# Nanobody substitutions against Sporichthya acyl carrier protein

The target is acyl carrier protein from Sporichthya: MTTDARISADAEVLDVVRRLITEVVGEEYLLDLEIGRETSFEDDLEMESIEFVKFGSRLTAHYGGGVDFAAFLADKDLDEIIEMRVGTVVDYVIAATS

Starting nanobody, numbered sequentially like the target: QVQLQESGGGLVQAGGSLRLSCAASERTDSIKAMGWFRQAPGREREFLAQITWKLGRIYYAESVKDRTTISRDNAKNTVYLEMNNLNADDTGIYFCAAARSIGLVGPITYDYWGQGTQVTVSS

Computed backbone of the complex, before any changes:
Amino acid sequence: MTTDARISADAEVLDVVRRLITEVVGEEYLLDLEIGRETSFEDDLEMESIEFVKFGSRLTAHYGGGVDFAAFLADKDLDEIIEMRVGTVVDYVIAATS
Amino acid sequence: QVQLQESGGGLVQAGGSLRLSCAASERTDSIKAMGWFRQAPGREREFLAQITWKLGRIYYAESVKDRTTISRDNAKNTVYLEMNNLNADDTGIYFCAAARSIGLVGPITYDYWGQGTQVTVSS
Repeated sequence: MTTDARISADAEVLDVVRRLITEVVGEEYLLDLEIGRETSFEDDLEMESIEFVKFGSRLTAHYGGGVDFAAFLADKDLDEIIEMRVGTVVDYVIAATS
Repeated sequence: QVQLQESGGGLVQAGGSLRLSCAASERTDSIKAMGWFRQAPGREREFLAQITWKLGRIYYAESVKDRTTISRDNAKNTVYLEMNNLNADDTGIYFCAAARSIGLVGPITYDYWGQGTQVTVSS
């Protein structure tokens, strides 16, 4: 993967993740928040478990069988999930779709 | 330790409205969400509404969502509950509660509870 292709993939995946988060959380709550790689699902987005499941389901549906968000979470400690940031998901998607 | 104090309870006529307040102590930096519950005599405590501290995201119990409003004033560390079209089934003790986490994994748990304020609906 070239440097330009990697930068483009990072940006494209982050944009998809932003859109899926917005669909789950609601645009009205995110007007003053810029979602980036350091954004926390719990602390910044205030997602509860049902919404996080919805996000994961939409992510899996968007990228297809290479991405399985439930399996991705299954091998993580509780603290790793609670502290998870958007960038971790972006990195996972890139790895799973490469 | 967070302390919660409810106010605004009392006697209300059927068809009327209630407006409750819950003030949190100065130590609110650990609070991620606040909620309202109620308990009628002989019944289990019932969730009514929740609001998150940073974004103000709101969740209502299905049974009351059409006549209930939760709001907040972060400058005063206070949340409010307004409920309209009251009937006798709304009689009970109304509790404010606060959580230190949103519950990204598993159900939200409320760590702090107020003493409760009585609301009595007369016909």

All structures and binding effects here are computed rather than measured.

## Trial 1: K32R, T52N, S101K, I102R

Together, K32R, T52N, S101K and I102R render the binder less potent in the prediction, so the starting design remains the parent sequence. In CDR1, R32 trades a salt bridge with target D43 for bridges with E42 and E48, while K101 in CDR3 picks up D43. However, N52 in CDR2 loses the hydrogen bond to target E46, and R102 loses isoleucine's packing against E42, E46 and E48. Added charge may not compensate for poorer fit, though no substitution is isolated.

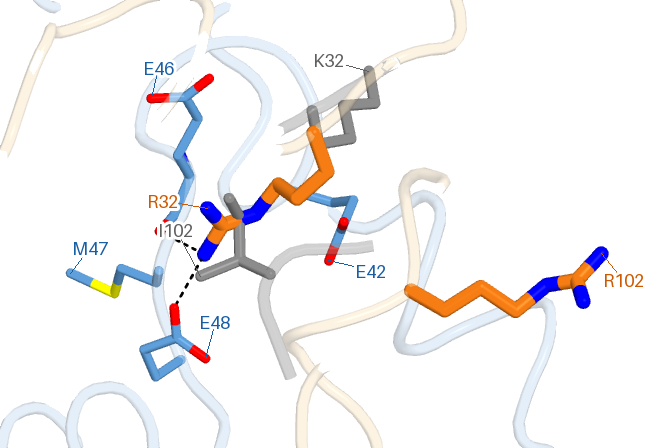
I102R and K32R near target E42, E46 and E48, with the old binder laid onto the new pose (old side chains gray, new orange, target blue). Each close-up shows one of several predicted models, with close polar atoms joined by dashes; the description keeps to bonds found in a majority of the models.

## Trial 2: L104A

L104A probably leaves the binder binding far less tightly. L104 in CDR3 packs against target F41, E42, M47, F52, I81 and I82, whereas alanine reaches only E42. This largely hydrophobic pocket seems to need a bigger side chain.

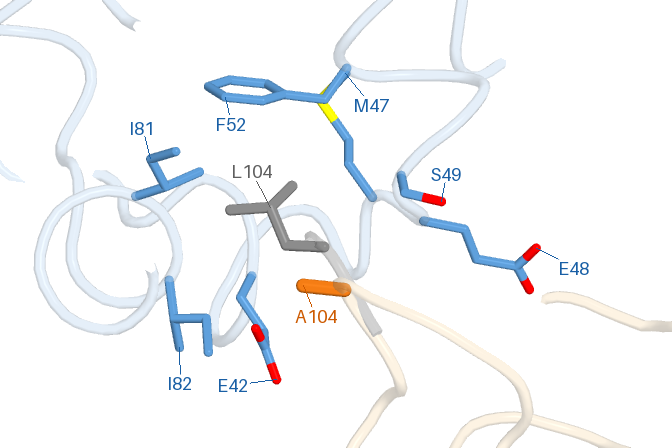
L104A with target M47, F52, I81 and I82.

## Trial 3: Y59L

The takeaway for Y59L is that predicted binding holds steady, and the parent sequence stays. Y59 in CDR2 rests against target E48 and hydrogen-bonds to E51. Leucine makes no lasting contact, so those interactions appear dispensable.

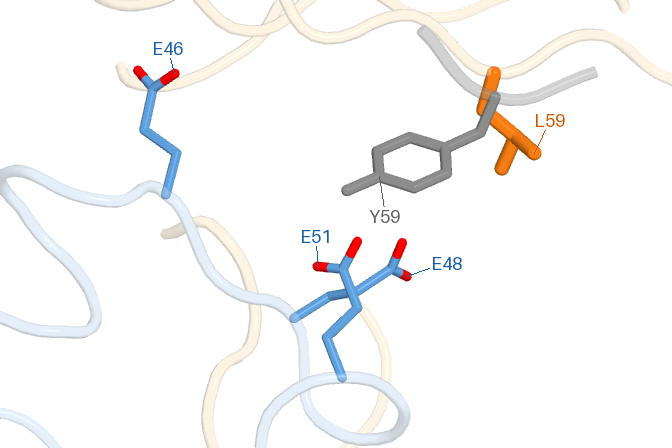
Y59L with target E46, E48 and E51.

## Trial 4: R57W

If the binder acquires R57W, the complex is expected to be much less stable. R57 in CDR2 packs against target V25 and Y29, hydrogen-bonds to the E46 backbone and forms a salt bridge with E51. Tryptophan touches V25 and E51 and bonds to the L45 backbone, but lacks the charge to pair with E51, a likely cause.

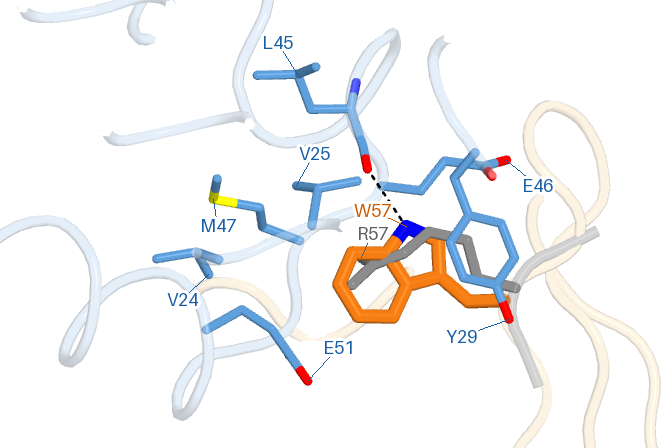
R57W with target V25, Y29, L45 and E51.

## Trial 5: V105I

V105I renders the binder neither more nor less potent in the prediction and is not kept. Both side chains at this CDR3 position lie against target L78 and I81, so the extra carbon finds no new partner.

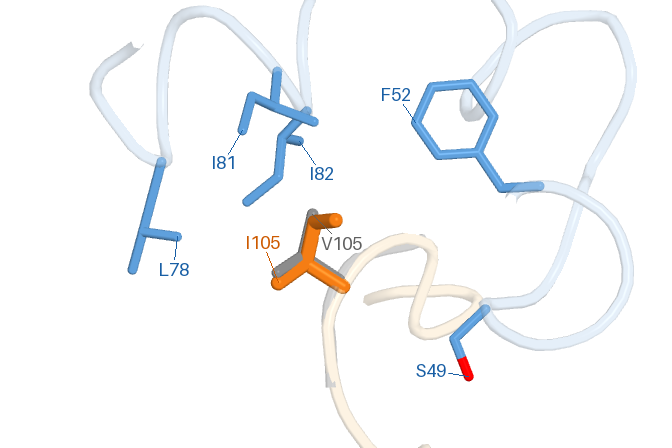
V105I with target L78 and I81.

## Trial 6: L55W, S101R, I102H, G103S

L55W, S101R, I102H and G103S probably leave the binder binding much less tightly. In CDR2, W55 exchanges leucine's packing on target L45 for D32 and L33. H102 and S103 add hydrogen bonds to target E48, R101 only grazes the surface, and binder L104 loses its backbone bond to E42. The contacts do not single out a cause.

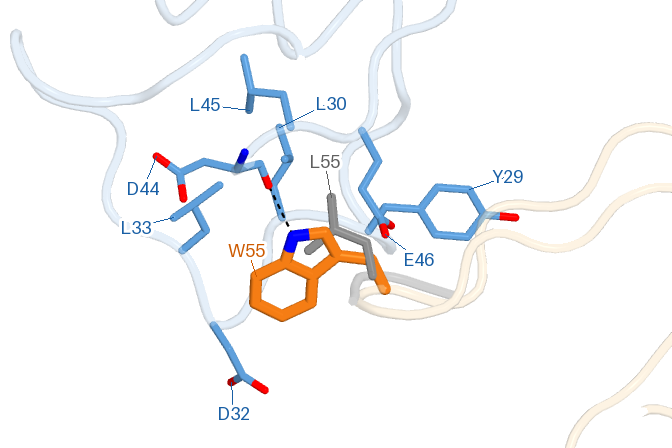
L55W with target D32, L33, L45 and E46.

## Trial 7: G103E

With G103E, the takeaway is that predicted binding deteriorates. This CDR3 position keeps its backbone hydrogen bond with target S49, but neighboring I102 loses both its bond and its packing with target E42. The new carboxylate may be repelled by the acidic surface, or any side chain may disturb the loop.

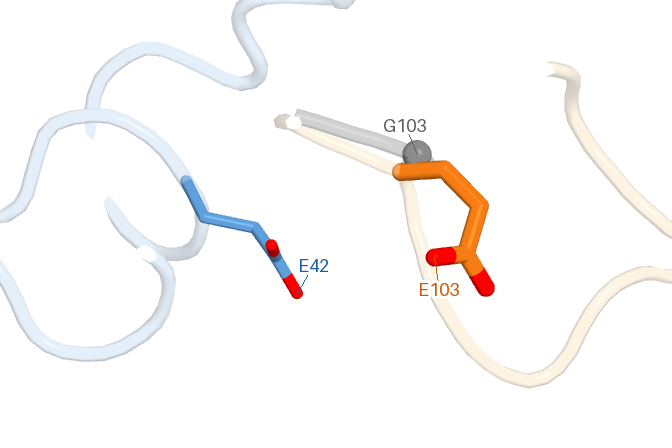
G103E beside target E42.

## Trial 8: W53R, I58T, V105L, P107G

With W53R, I58T, V105L and P107G, the modelled complex is about as stable as before, and none is carried forward. R53 in CDR2 gains a backbone bond to target E46, and L105 extends valine's packing to I82. T58 only brushes target Y29, as isoleucine does, and position 107 still has no consistent contact. Small effects could be cancelling.

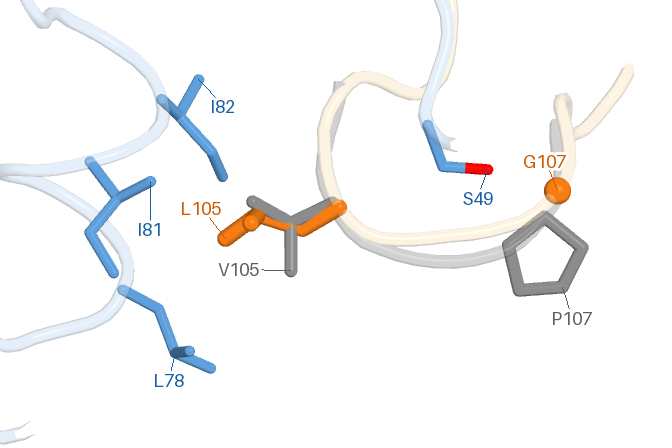
V105L and P107G with target S49, L78, I81 and I82.

## Trial 9: G56S

G56S is predicted to render the binder about equally potent and is not kept. Glycine and serine both skim target Y29 and E46 from CDR2. Binder W53 gains a backbone bond to E46, without evident benefit.

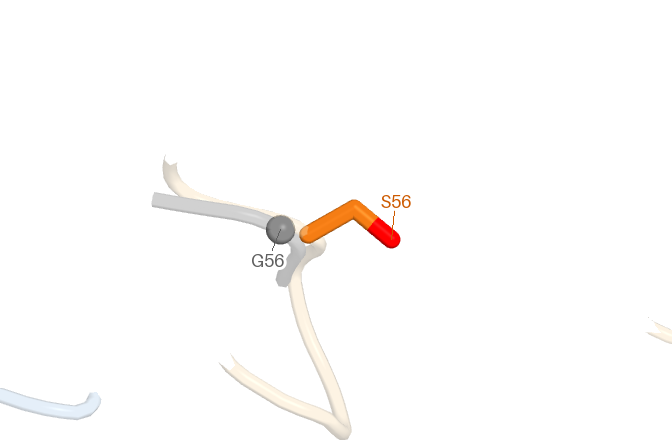
G56S, with no target residue close enough to draw.

## Trial 10: I102L

I102L probably leaves the binder binding less tightly. Leucine retains the contacts with target E42 and E46 but misses E48, and binder L104 loses its backbone bond to E42. The two side chains are isomers, which suggests that isoleucine's branching near the backbone matters for the fit.

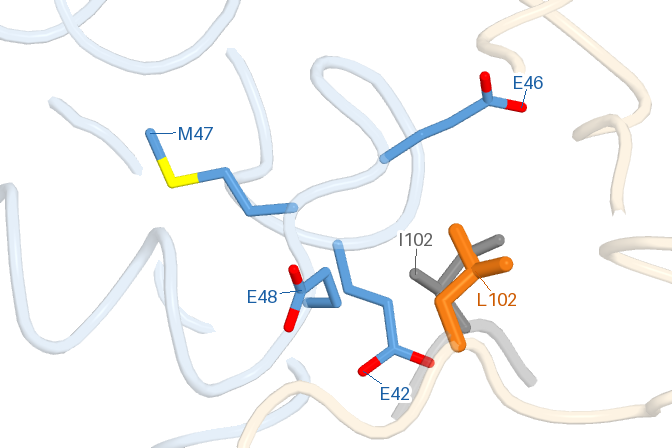
I102L with target E42, E46 and E48.

## Trial 11: I58L, S101I, L104V, V105F

The takeaway for I58L, S101I, L104V and V105F is that computed binding deteriorates. V104 gains a backbone bond with target S49 but packs only against F52 and I81, and F105 loses target L78. L58 and I101 remain peripheral. Reduced hydrophobic packing is a plausible cause, though the substitutions cannot be separated.

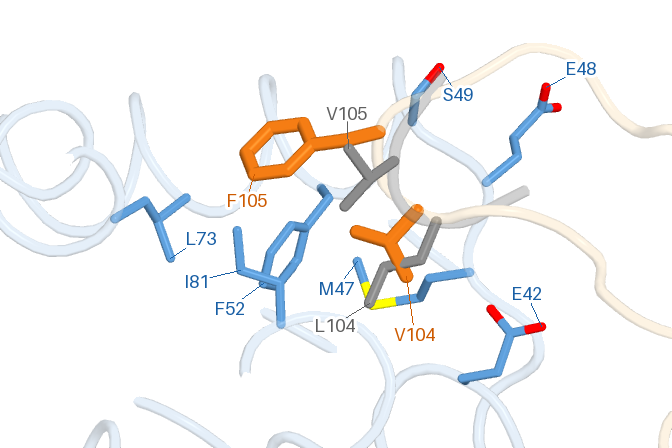
L104V and V105F with target S49, F52 and I81.

## Trial 12: G103I

Should the binder acquire G103I, the complex is predicted to be less stable. Isoleucine packs against target E42 and F52 and bonds to E42 through its backbone, but the bond with S49 disappears, as does the one from binder L104 to E42. Since both an acidic and a hydrophobic replacement fare worse, glycine's small size or backbone freedom probably matters.

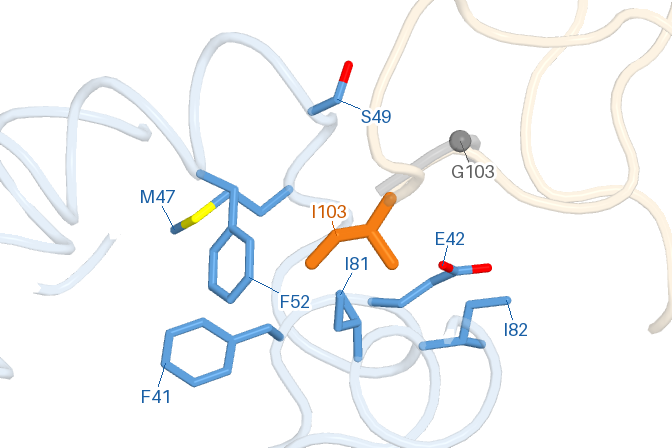
G103I with target E42, S49 and F52.

## Trial 13: R57Y

R57Y renders the binder far less potent in the prediction. Tyrosine preserves the packing on target V25 and Y29 but gives up the E51 salt bridge and the bond to the E46 backbone. As with tryptophan, aromatic packing apparently cannot replace a positive charge here.

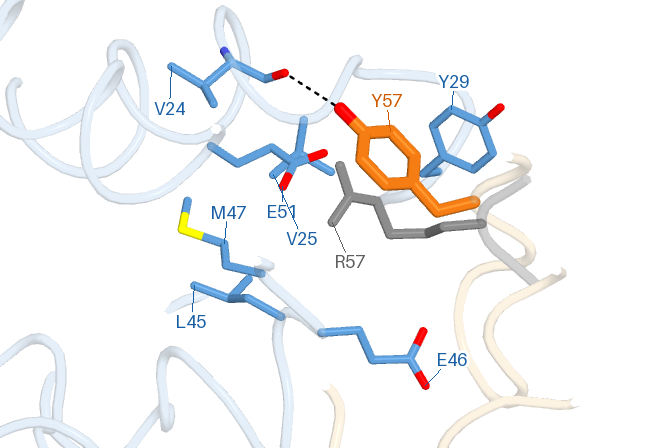
R57Y with target V25, Y29, E46 and E51.

## Trial 14: R57K

R57K probably leaves the binder binding more tightly, and it enters the parent sequence. Lysine keeps arginine's contacts with target V25, Y29, E46 and E51 and adds a hydrogen bond to the L45 backbone, although binder Y59 loses its bond to E51. The compact ammonium group may fit better among the backbone carbonyls while preserving the charge pair that both aromatics lack.

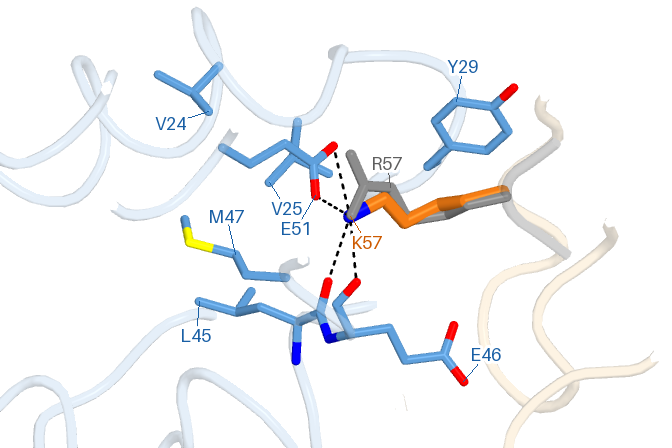
R57K with target V25, Y29, L45, E46 and E51.

## Trial 15: P107G

For P107G, the takeaway is that predicted binding improves, and the parent sequence now carries it alongside R57K. Proline has no lasting target contact, whereas glycine makes a backbone hydrogen bond to target S49. Removing the ring frees a backbone NH and loosens CDR3, either of which could allow this. The bond is absent in trial 8, so it seems to depend on the surrounding sequence.

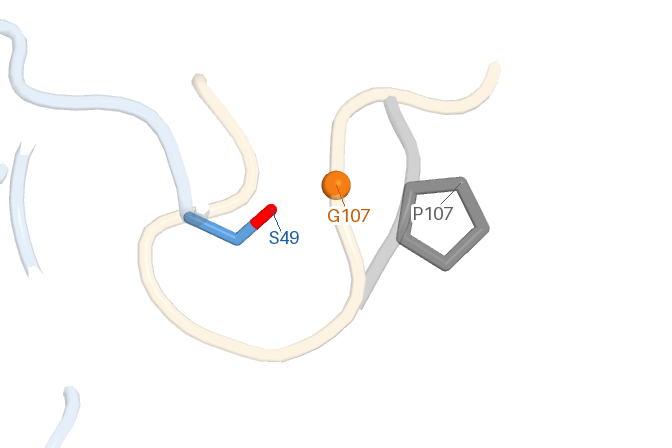
P107G beside target S49.

## Trial 16: I58T, Y59K, L104I, I108L

Once the binder acquires I58T, Y59K, L104I and I108L, the modelled complex is more stable, and all four join the parent sequence. Positions 59 and 108, without steady contacts in the parent, now meet target E48, K59 through a salt bridge and L108 through packing. T58 hydrogen-bonds to target Y29, where I58 uses its backbone. I104 holds F41, E42, F52 and I82 but gives up M47 and I81. The new E48 contacts may help, but no substitution can be credited alone.

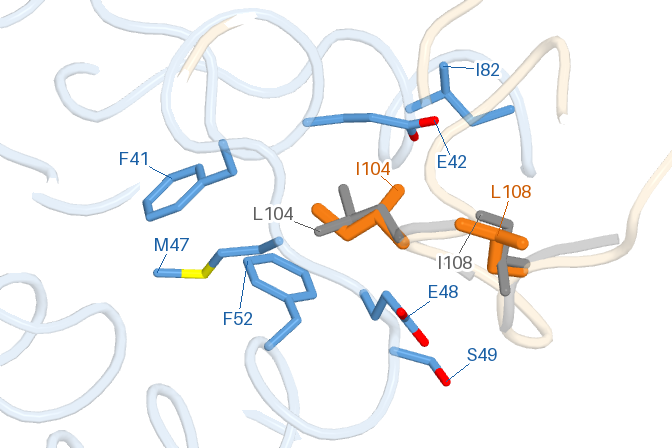
L104I and I108L with target F41, E48, F52 and I82.

## Trial 17: L55P, S101D, G106A, G107P

L55P, S101D, G106A and G107P render the binder far less potent in the prediction, so the parent sequence stands. No reliable pose emerges, which leaves the new contacts unknown. In the parent, L55 and G107 make backbone bonds to target E46 and S49, and prolines could disrupt both. D101 also adds negative charge to a loop facing acidic residues.

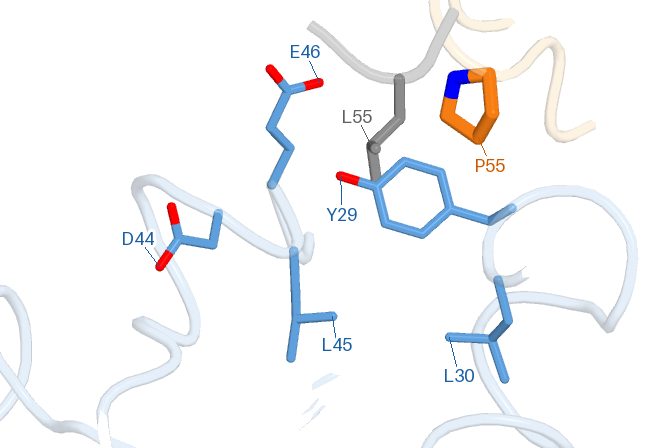
L55P with target L45 and E46.

## Final design

The best design comes from trial 16 and carries R57K, I58T, Y59K, L104I, P107G and I108L. Its interface is confidently modelled, and its predicted binding is far better than that of the starting design.

Final sequence: QVQLQESGGGLVQAGGSLRLSCAASERTDSIKAMGWFRQAPGREREFLAQITWKLGKTKYAESVKDRTTISRDNAKNTVYLEMNNLNADDTGIYFCAAARSIGIVGGLTYDYWGQGTQVTVSS

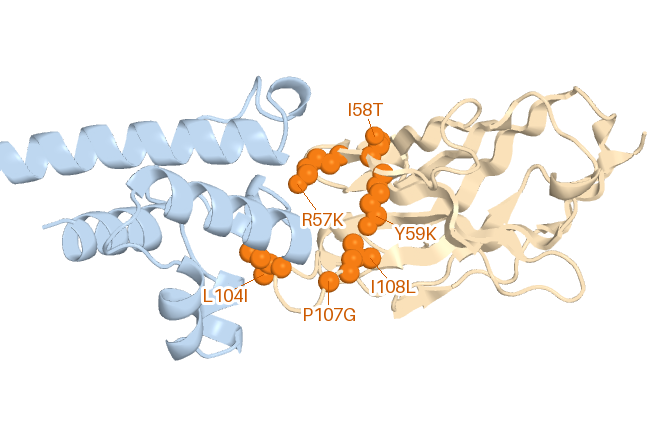
The final complex, with the target pale blue, the binder pale orange and the side chains that differ from the start as orange spheres.

## What the target wants from a binder

The predictions favor well-placed positive charge against the target's acidic surface. Binder position 57 does best as lysine, pairing with target E51 and bonding to the L45 and E46 backbone. Binder K32, K54 and K59 meet target D43, D44 and E48, while T52 and L55 hold E46, though their individual contributions are untested.

In CDR3, the predictions favor isoleucine at 102, leucine or isoleucine at 104 for the pocket around target F41, F52 and I82, and a medium aliphatic residue at 105 against L78 and I81. Glycines at 103 and 107 support backbone bonds with target S49.

The substitutions to avoid, on these predictions, are aromatics at 57, leucine at 102, sizeable side chains at 103 and a small one at 104. Prolines at backbone-bonding positions and extra positive charge gained at the expense of packing also look risky, though both appear only in combinations.